Designing a minibinder against a dirigent protein

The surface covered by this binder is a patch of strands bordered by loops, where valines, an isoleucine, prolines and tyrosines lie among charged and polar side chains. It belongs to a dirigent protein from the Pentapetalae group of flowering plants. The binder, 64 residues long, met it mostly with its second helix and a little with its first.

Target sequence: MAHHIPCKLLFLCLTFFTTTQTQAHFAEESLEICEIKTPQQTTKLHFYFHDIPNGKNPTAVIIARPANLKTVGFGTLVMIDDPLTEGPETSSKLVGRAQGMYGEAGLDSSDQQDVSSLLMTITLSFTQEKFNGSSISILGRYRVSDEQREMPIVGGTGVFRLARGYALAKTYKYDPKTGVAVSEYNVFVLH

Starting binder: MSKEFKEEFERLEKIYKKYKRGEIKFSNEEEGINLEKEYYQKMFKYYMLRMDDRYEKEKKEEKK

All structures and binding effects described here were computed, not measured. Each mutant was made from the best design so far, called the parent, and compared with it.

The Y39M/Y47F mutant was one to drop, predicted to bind far worse than the starting design. Binder Y39 had only grazed target Y174, whereas binder Y47 had nestled among target D51, P53, Y174 and A181. The mutant could not be placed reliably on the target, leaving no new contacts to read. Losing a hydroxyl beside the acidic D51 is a plausible cost, but the two substitutions were not separated.

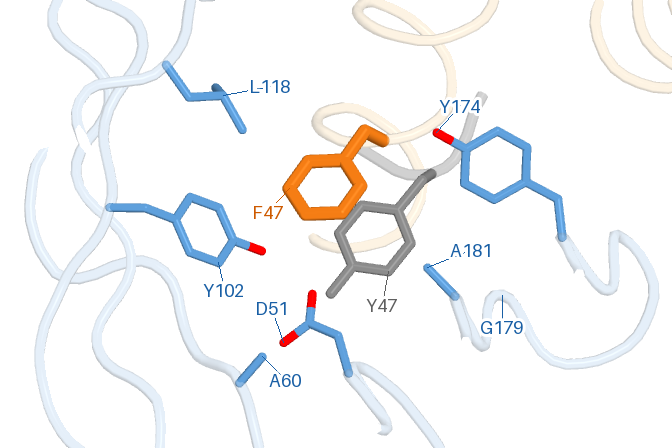
Y47F near target D51, Y174 and A181, with the old side chain in gray, the new one in orange and target residues in blue. Each close-up shows one of several predicted models, with close polar atoms joined by dashes; only those that persist from model to model count as bonds in the text.

The K45E mutant was predicted to bind about as tightly as the parent, which stayed in place. Binder K45 had rested against target D114, and the glutamate found no lasting partner. Binder Q41 and F44 picked up contacts with target S116, while binder L49 left target V72, so gains and losses may have cancelled.

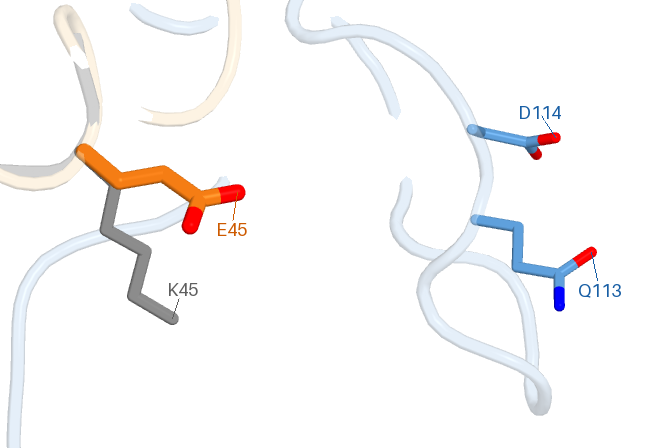
K45E beside target Q113 and D114.

By the model's reckoning, Y40L/D52N was a stronger binder, and it became the parent. The smaller leucine at binder position 40 still touched target S145 and T171, but no longer the acidic D146 and E147. At binder position 52, asparagine replaced a salt bridge to target R65 with a hydrogen bond and stayed against target V72. Leucine may fit its site more comfortably than tyrosine, though either substitution could have supplied the gain.

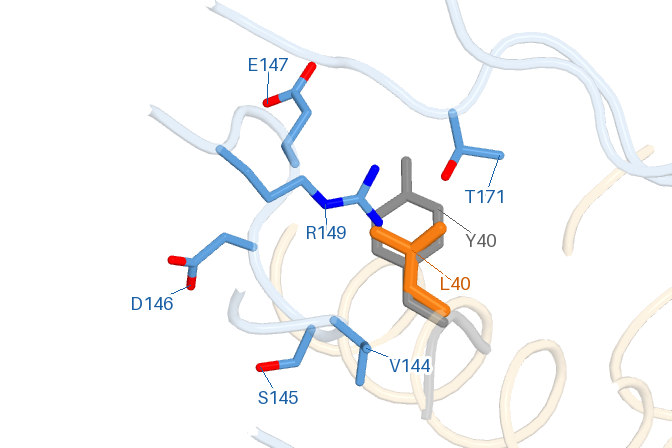
Y40L among target S145, D146, E147 and T171.

Against the target, E13Q/Y55F was computed to perform far worse than the parent. The contacts do not explain this. Binder Q13 stayed on target P176 and added a hydrogen bond to the backbone of target Y174, while binder F55 lay against target I62 and R65 just as the tyrosine had. The missing charge, the missing hydroxyl or both could be responsible.

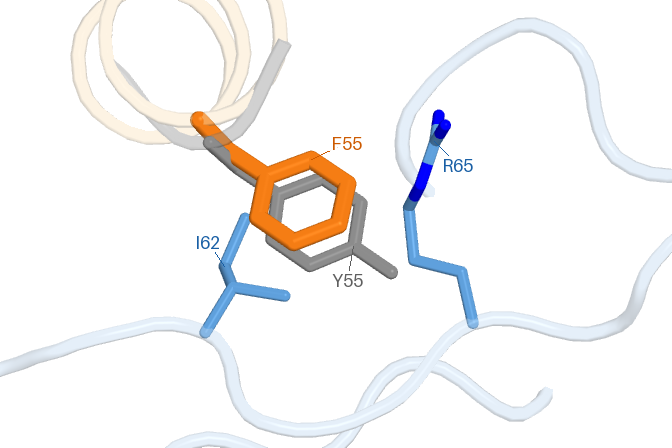
Y55F next to target I62 and R65.

The L40M mutant was set aside, with binding predicted to be worse. Binder L40 had touched both S145 and T171 of the target, and methionine kept only T171. Binder F44 also lost contact with target E104. Leucine's compact, forked end probably suits this spot better than a longer, more flexible chain.

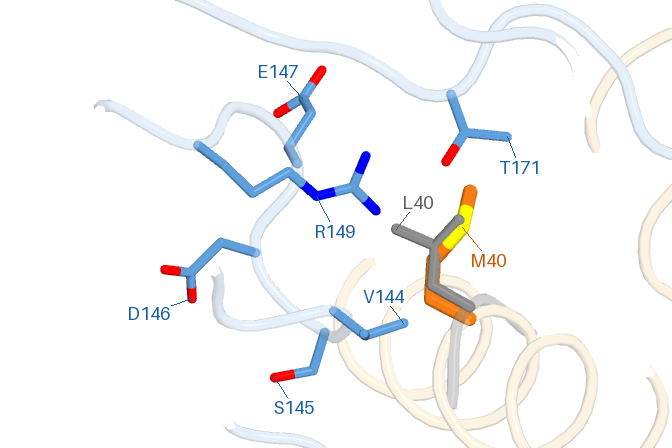
L40M with target S145, E147 and T171.

The M43K mutant was expected to bind far less tightly than the parent. Binder M43 had lain against target T171 and Y174, and with lysine there, no trustworthy bound arrangement emerged. The likely reason is that a threonine methyl group and an aromatic ring welcome a nonpolar neighbor, whereas lysine would have to shed water from its charge with little in return.

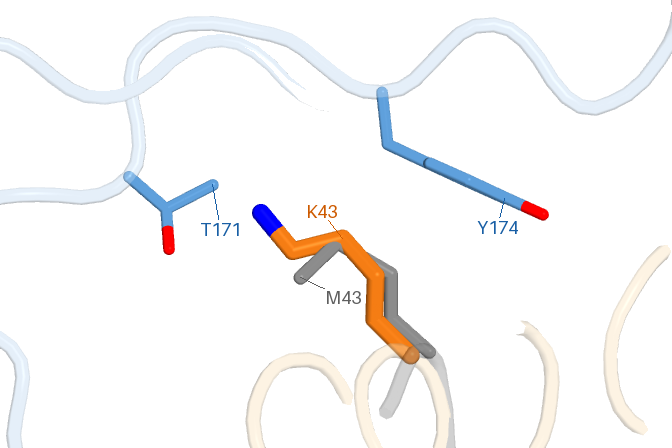
M43K laid onto the parent's pose, beside target T171 and Y174.

The model rated Y47H a stronger binder than the parent, and the substitution was carried forward. Like the tyrosine, binder H47 sat against target D51, P53 and Y174. It gave up target A181 but formed hydrogen bonds to D51 and to the backbone of target G179. Histidine's ring nitrogens can donate or accept hydrogen bonds, so the site appears to reward a ring with well-placed polar atoms. That would also fit the poor showing of the mutant containing Y47F.

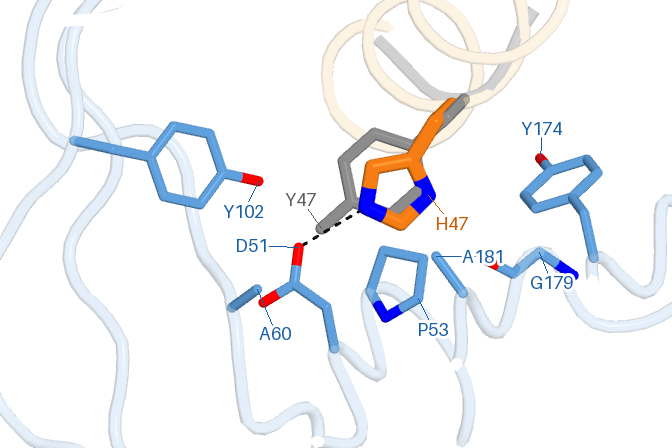
Y47H among target D51, P53, Y174 and G179.

In the predictions, L40I/E56K performed far worse than the parent. Isoleucine, which branches closer to the backbone, lost binder L40's contact with target S145 and only brushed V144, R149 and T171. Binder E56 had formed a salt bridge with target R65, and lysine put a like charge there that hardly made contact. Both changes look unfavorable, and their shares of the loss are unknown.

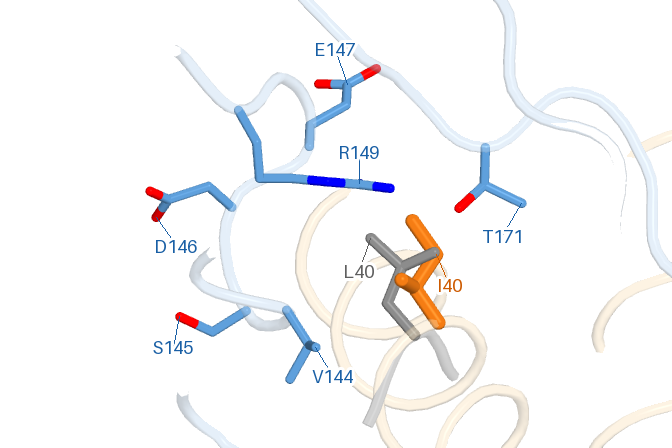
L40I near target V144, S145, R149 and T171.

The F44H mutant brought no predicted gain or loss and was not kept. Histidine preserved binder F44's contacts with target L118 and V144 and added a hydrogen bond to target E104. Elsewhere, binder K42 lost its salt bridge to target D114, and binder N52 its hydrogen bond to target T71. A new hydrogen bond need not help, since both partners must give up bonds to water first.

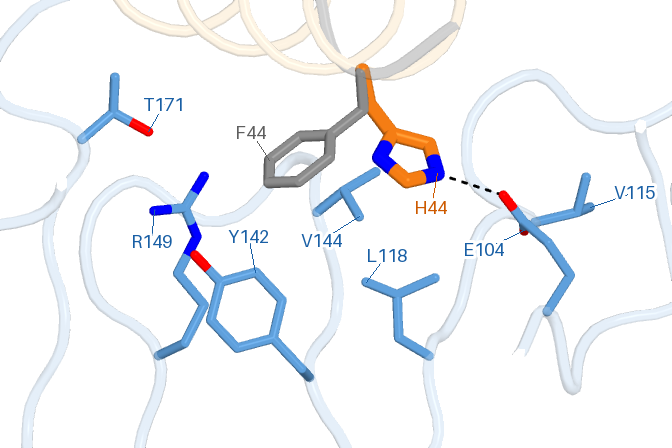
F44H with target E104, L118 and V144.

The E56N mutant was modelled as binding about as tightly as the parent, so the glutamate stayed. Binder E56's salt bridge to target R65 became a hydrogen bond, suggesting that a neutral polar partner serves this arginine about as well as an acid.

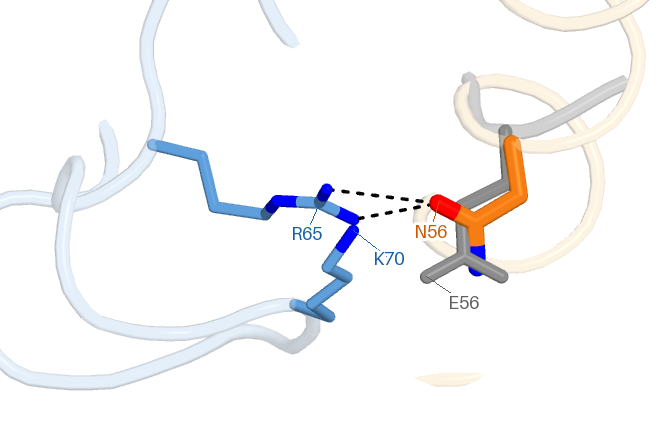
E56N beside target R65 and K70.

By the model's estimate, E13D/E56M was as good a binder as the parent, and did not replace it. The shorter acid at binder position 13 still reached target P176, while methionine at 56 gave up the salt bridge and scarcely met target R65. New hydrogen bonds from binder K17 and Y46 to the target backbone at Y174 and P176 may have compensated. In this combination, at least, the salt bridge seemed dispensable.

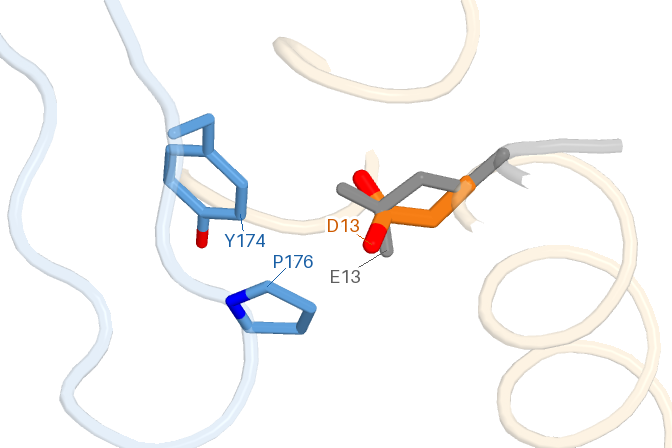
E13D near target Y174 and P176.

The Q41K mutant performed on a par with the parent in the calculations and was not adopted. Glutamine and lysine at this binder position both leaned on target S145, and the added charge found no evident use.

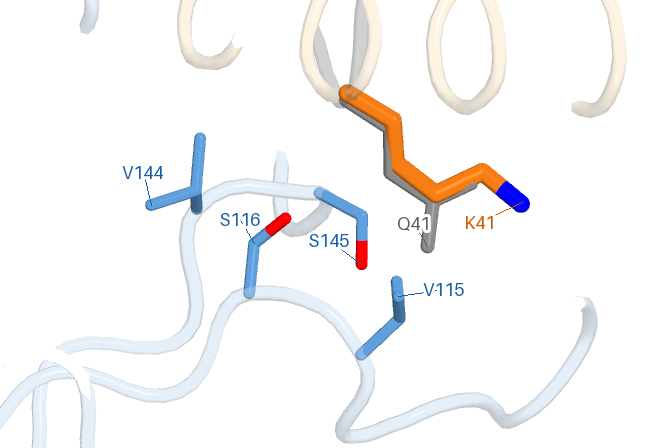
Q41K with target V115, S116, V144 and S145.

The R50H mutant was a keeper, predicted to bind better, and it became the parent. Binder R50 had hydrogen bonded to the backbone of target P176 and K177. Histidine kept the bond to P176, made one to target N54 and settled against target P53, T178 and G179. The backbone of binder H47 also gained a hydrogen bond to target Y174. The compact ring seems to fit between two target loops, where arginine had engaged only one.

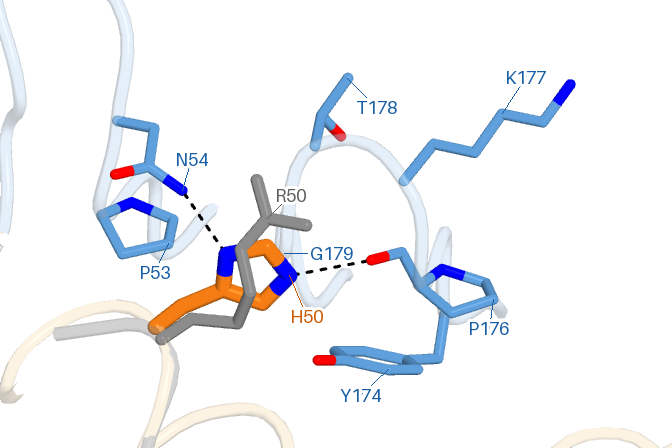
R50H among target P53, N54, P176, T178 and G179.

Made on this new parent, E56N was again predicted to bind about as tightly, and was left out. A hydrogen bond to target R65 once more replaced the salt bridge, and binder N52 came to rest against target T71 without clear benefit.

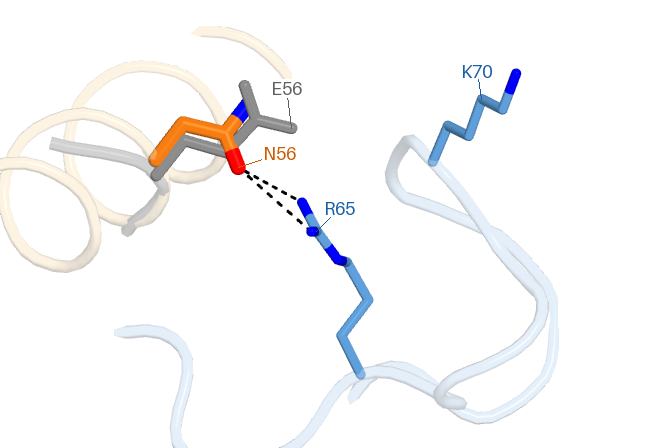
E56N with target R65 and K70.

F44H was also repeated, and the model judged it as good a binder as the parent, which was retained. Binder H44 kept target L118 and V144 but traded phenylalanine's contact with target Y102 for packing and a hydrogen bond with target E104. This partly polar site apparently accepts either ring.

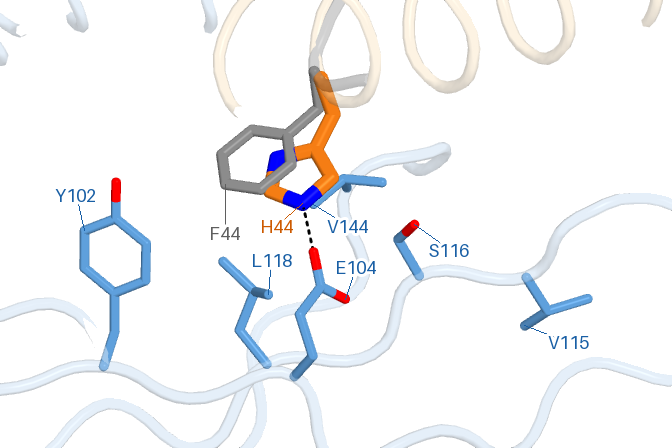
F44H among target Y102, E104, L118 and V144.

Against the target, E10L was computed to perform on a par with the parent and was not kept. Binder E10, in the first helix, had no persistent target contact. Leucine reached target P176, but perhaps added too little to matter on a proline already covered by binder F9, E13 and Y46.

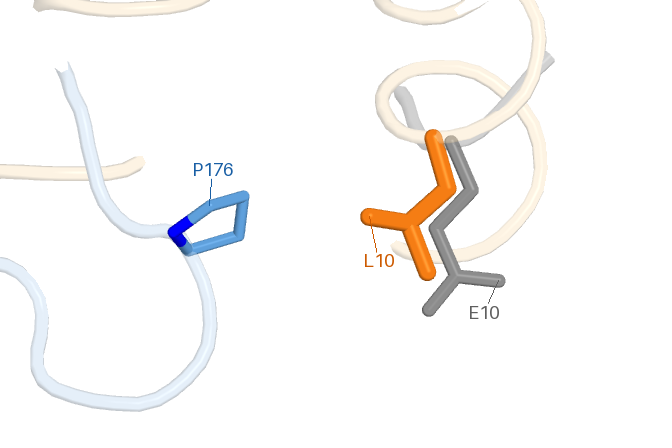
E10L beside target P176.

The best design overall was Y40L/Y47H/R50H/D52N. It was predicted to bind far better than the start, and its interface was modelled with confidence.

Final binder: MSKEFKEEFERLEKIYKKYKRGEIKFSNEEEGINLEKEYLQKMFKYHMLHMNDRYEKEKKEEKK

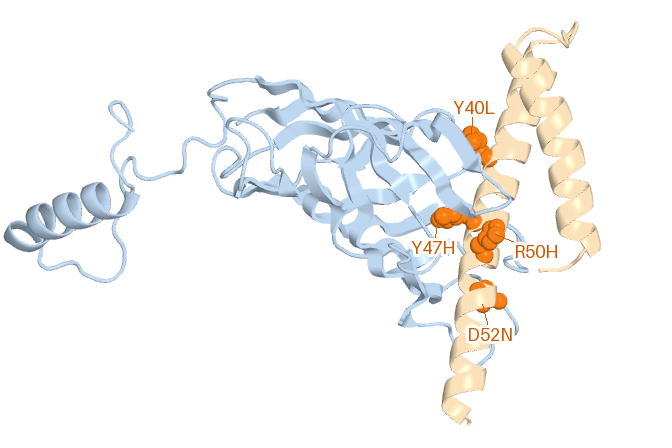
The final complex, with the target in pale blue, the binder in pale orange and the side chains that differ from the start as orange spheres.

For this target, the predictions favor a helix with a nonpolar face and precisely placed polar rings. The clearest support is for histidines at binder positions 47 and 50, each of which helped as a single substitution. The first hydrogen bonds to target D51 and G179, and the second to target N54 and P176.

Around them, the predictions favor leucine at binder position 40 against target S145 and T171, methionine at 43 against target T171 and Y174, and either phenylalanine or histidine at 44 against target L118 and V144. Binder M48 and M51 cover the nonpolar patch around target I62, V72 and V78, although neither was varied. Near target R65, the favored design has asparagine at binder position 52 and tyrosine at 55, with glutamate or asparagine serving equally at 56. Binder positions 10, 41 and 45 each tolerated the one substitution tried.

The predictions argue against lysine at binder position 43 and, less strongly, methionine at 40. They also warn against Y39M/Y47F, E13Q/Y55F and L40I/E56K, whose large computed losses can be assigned only to each pair as a whole.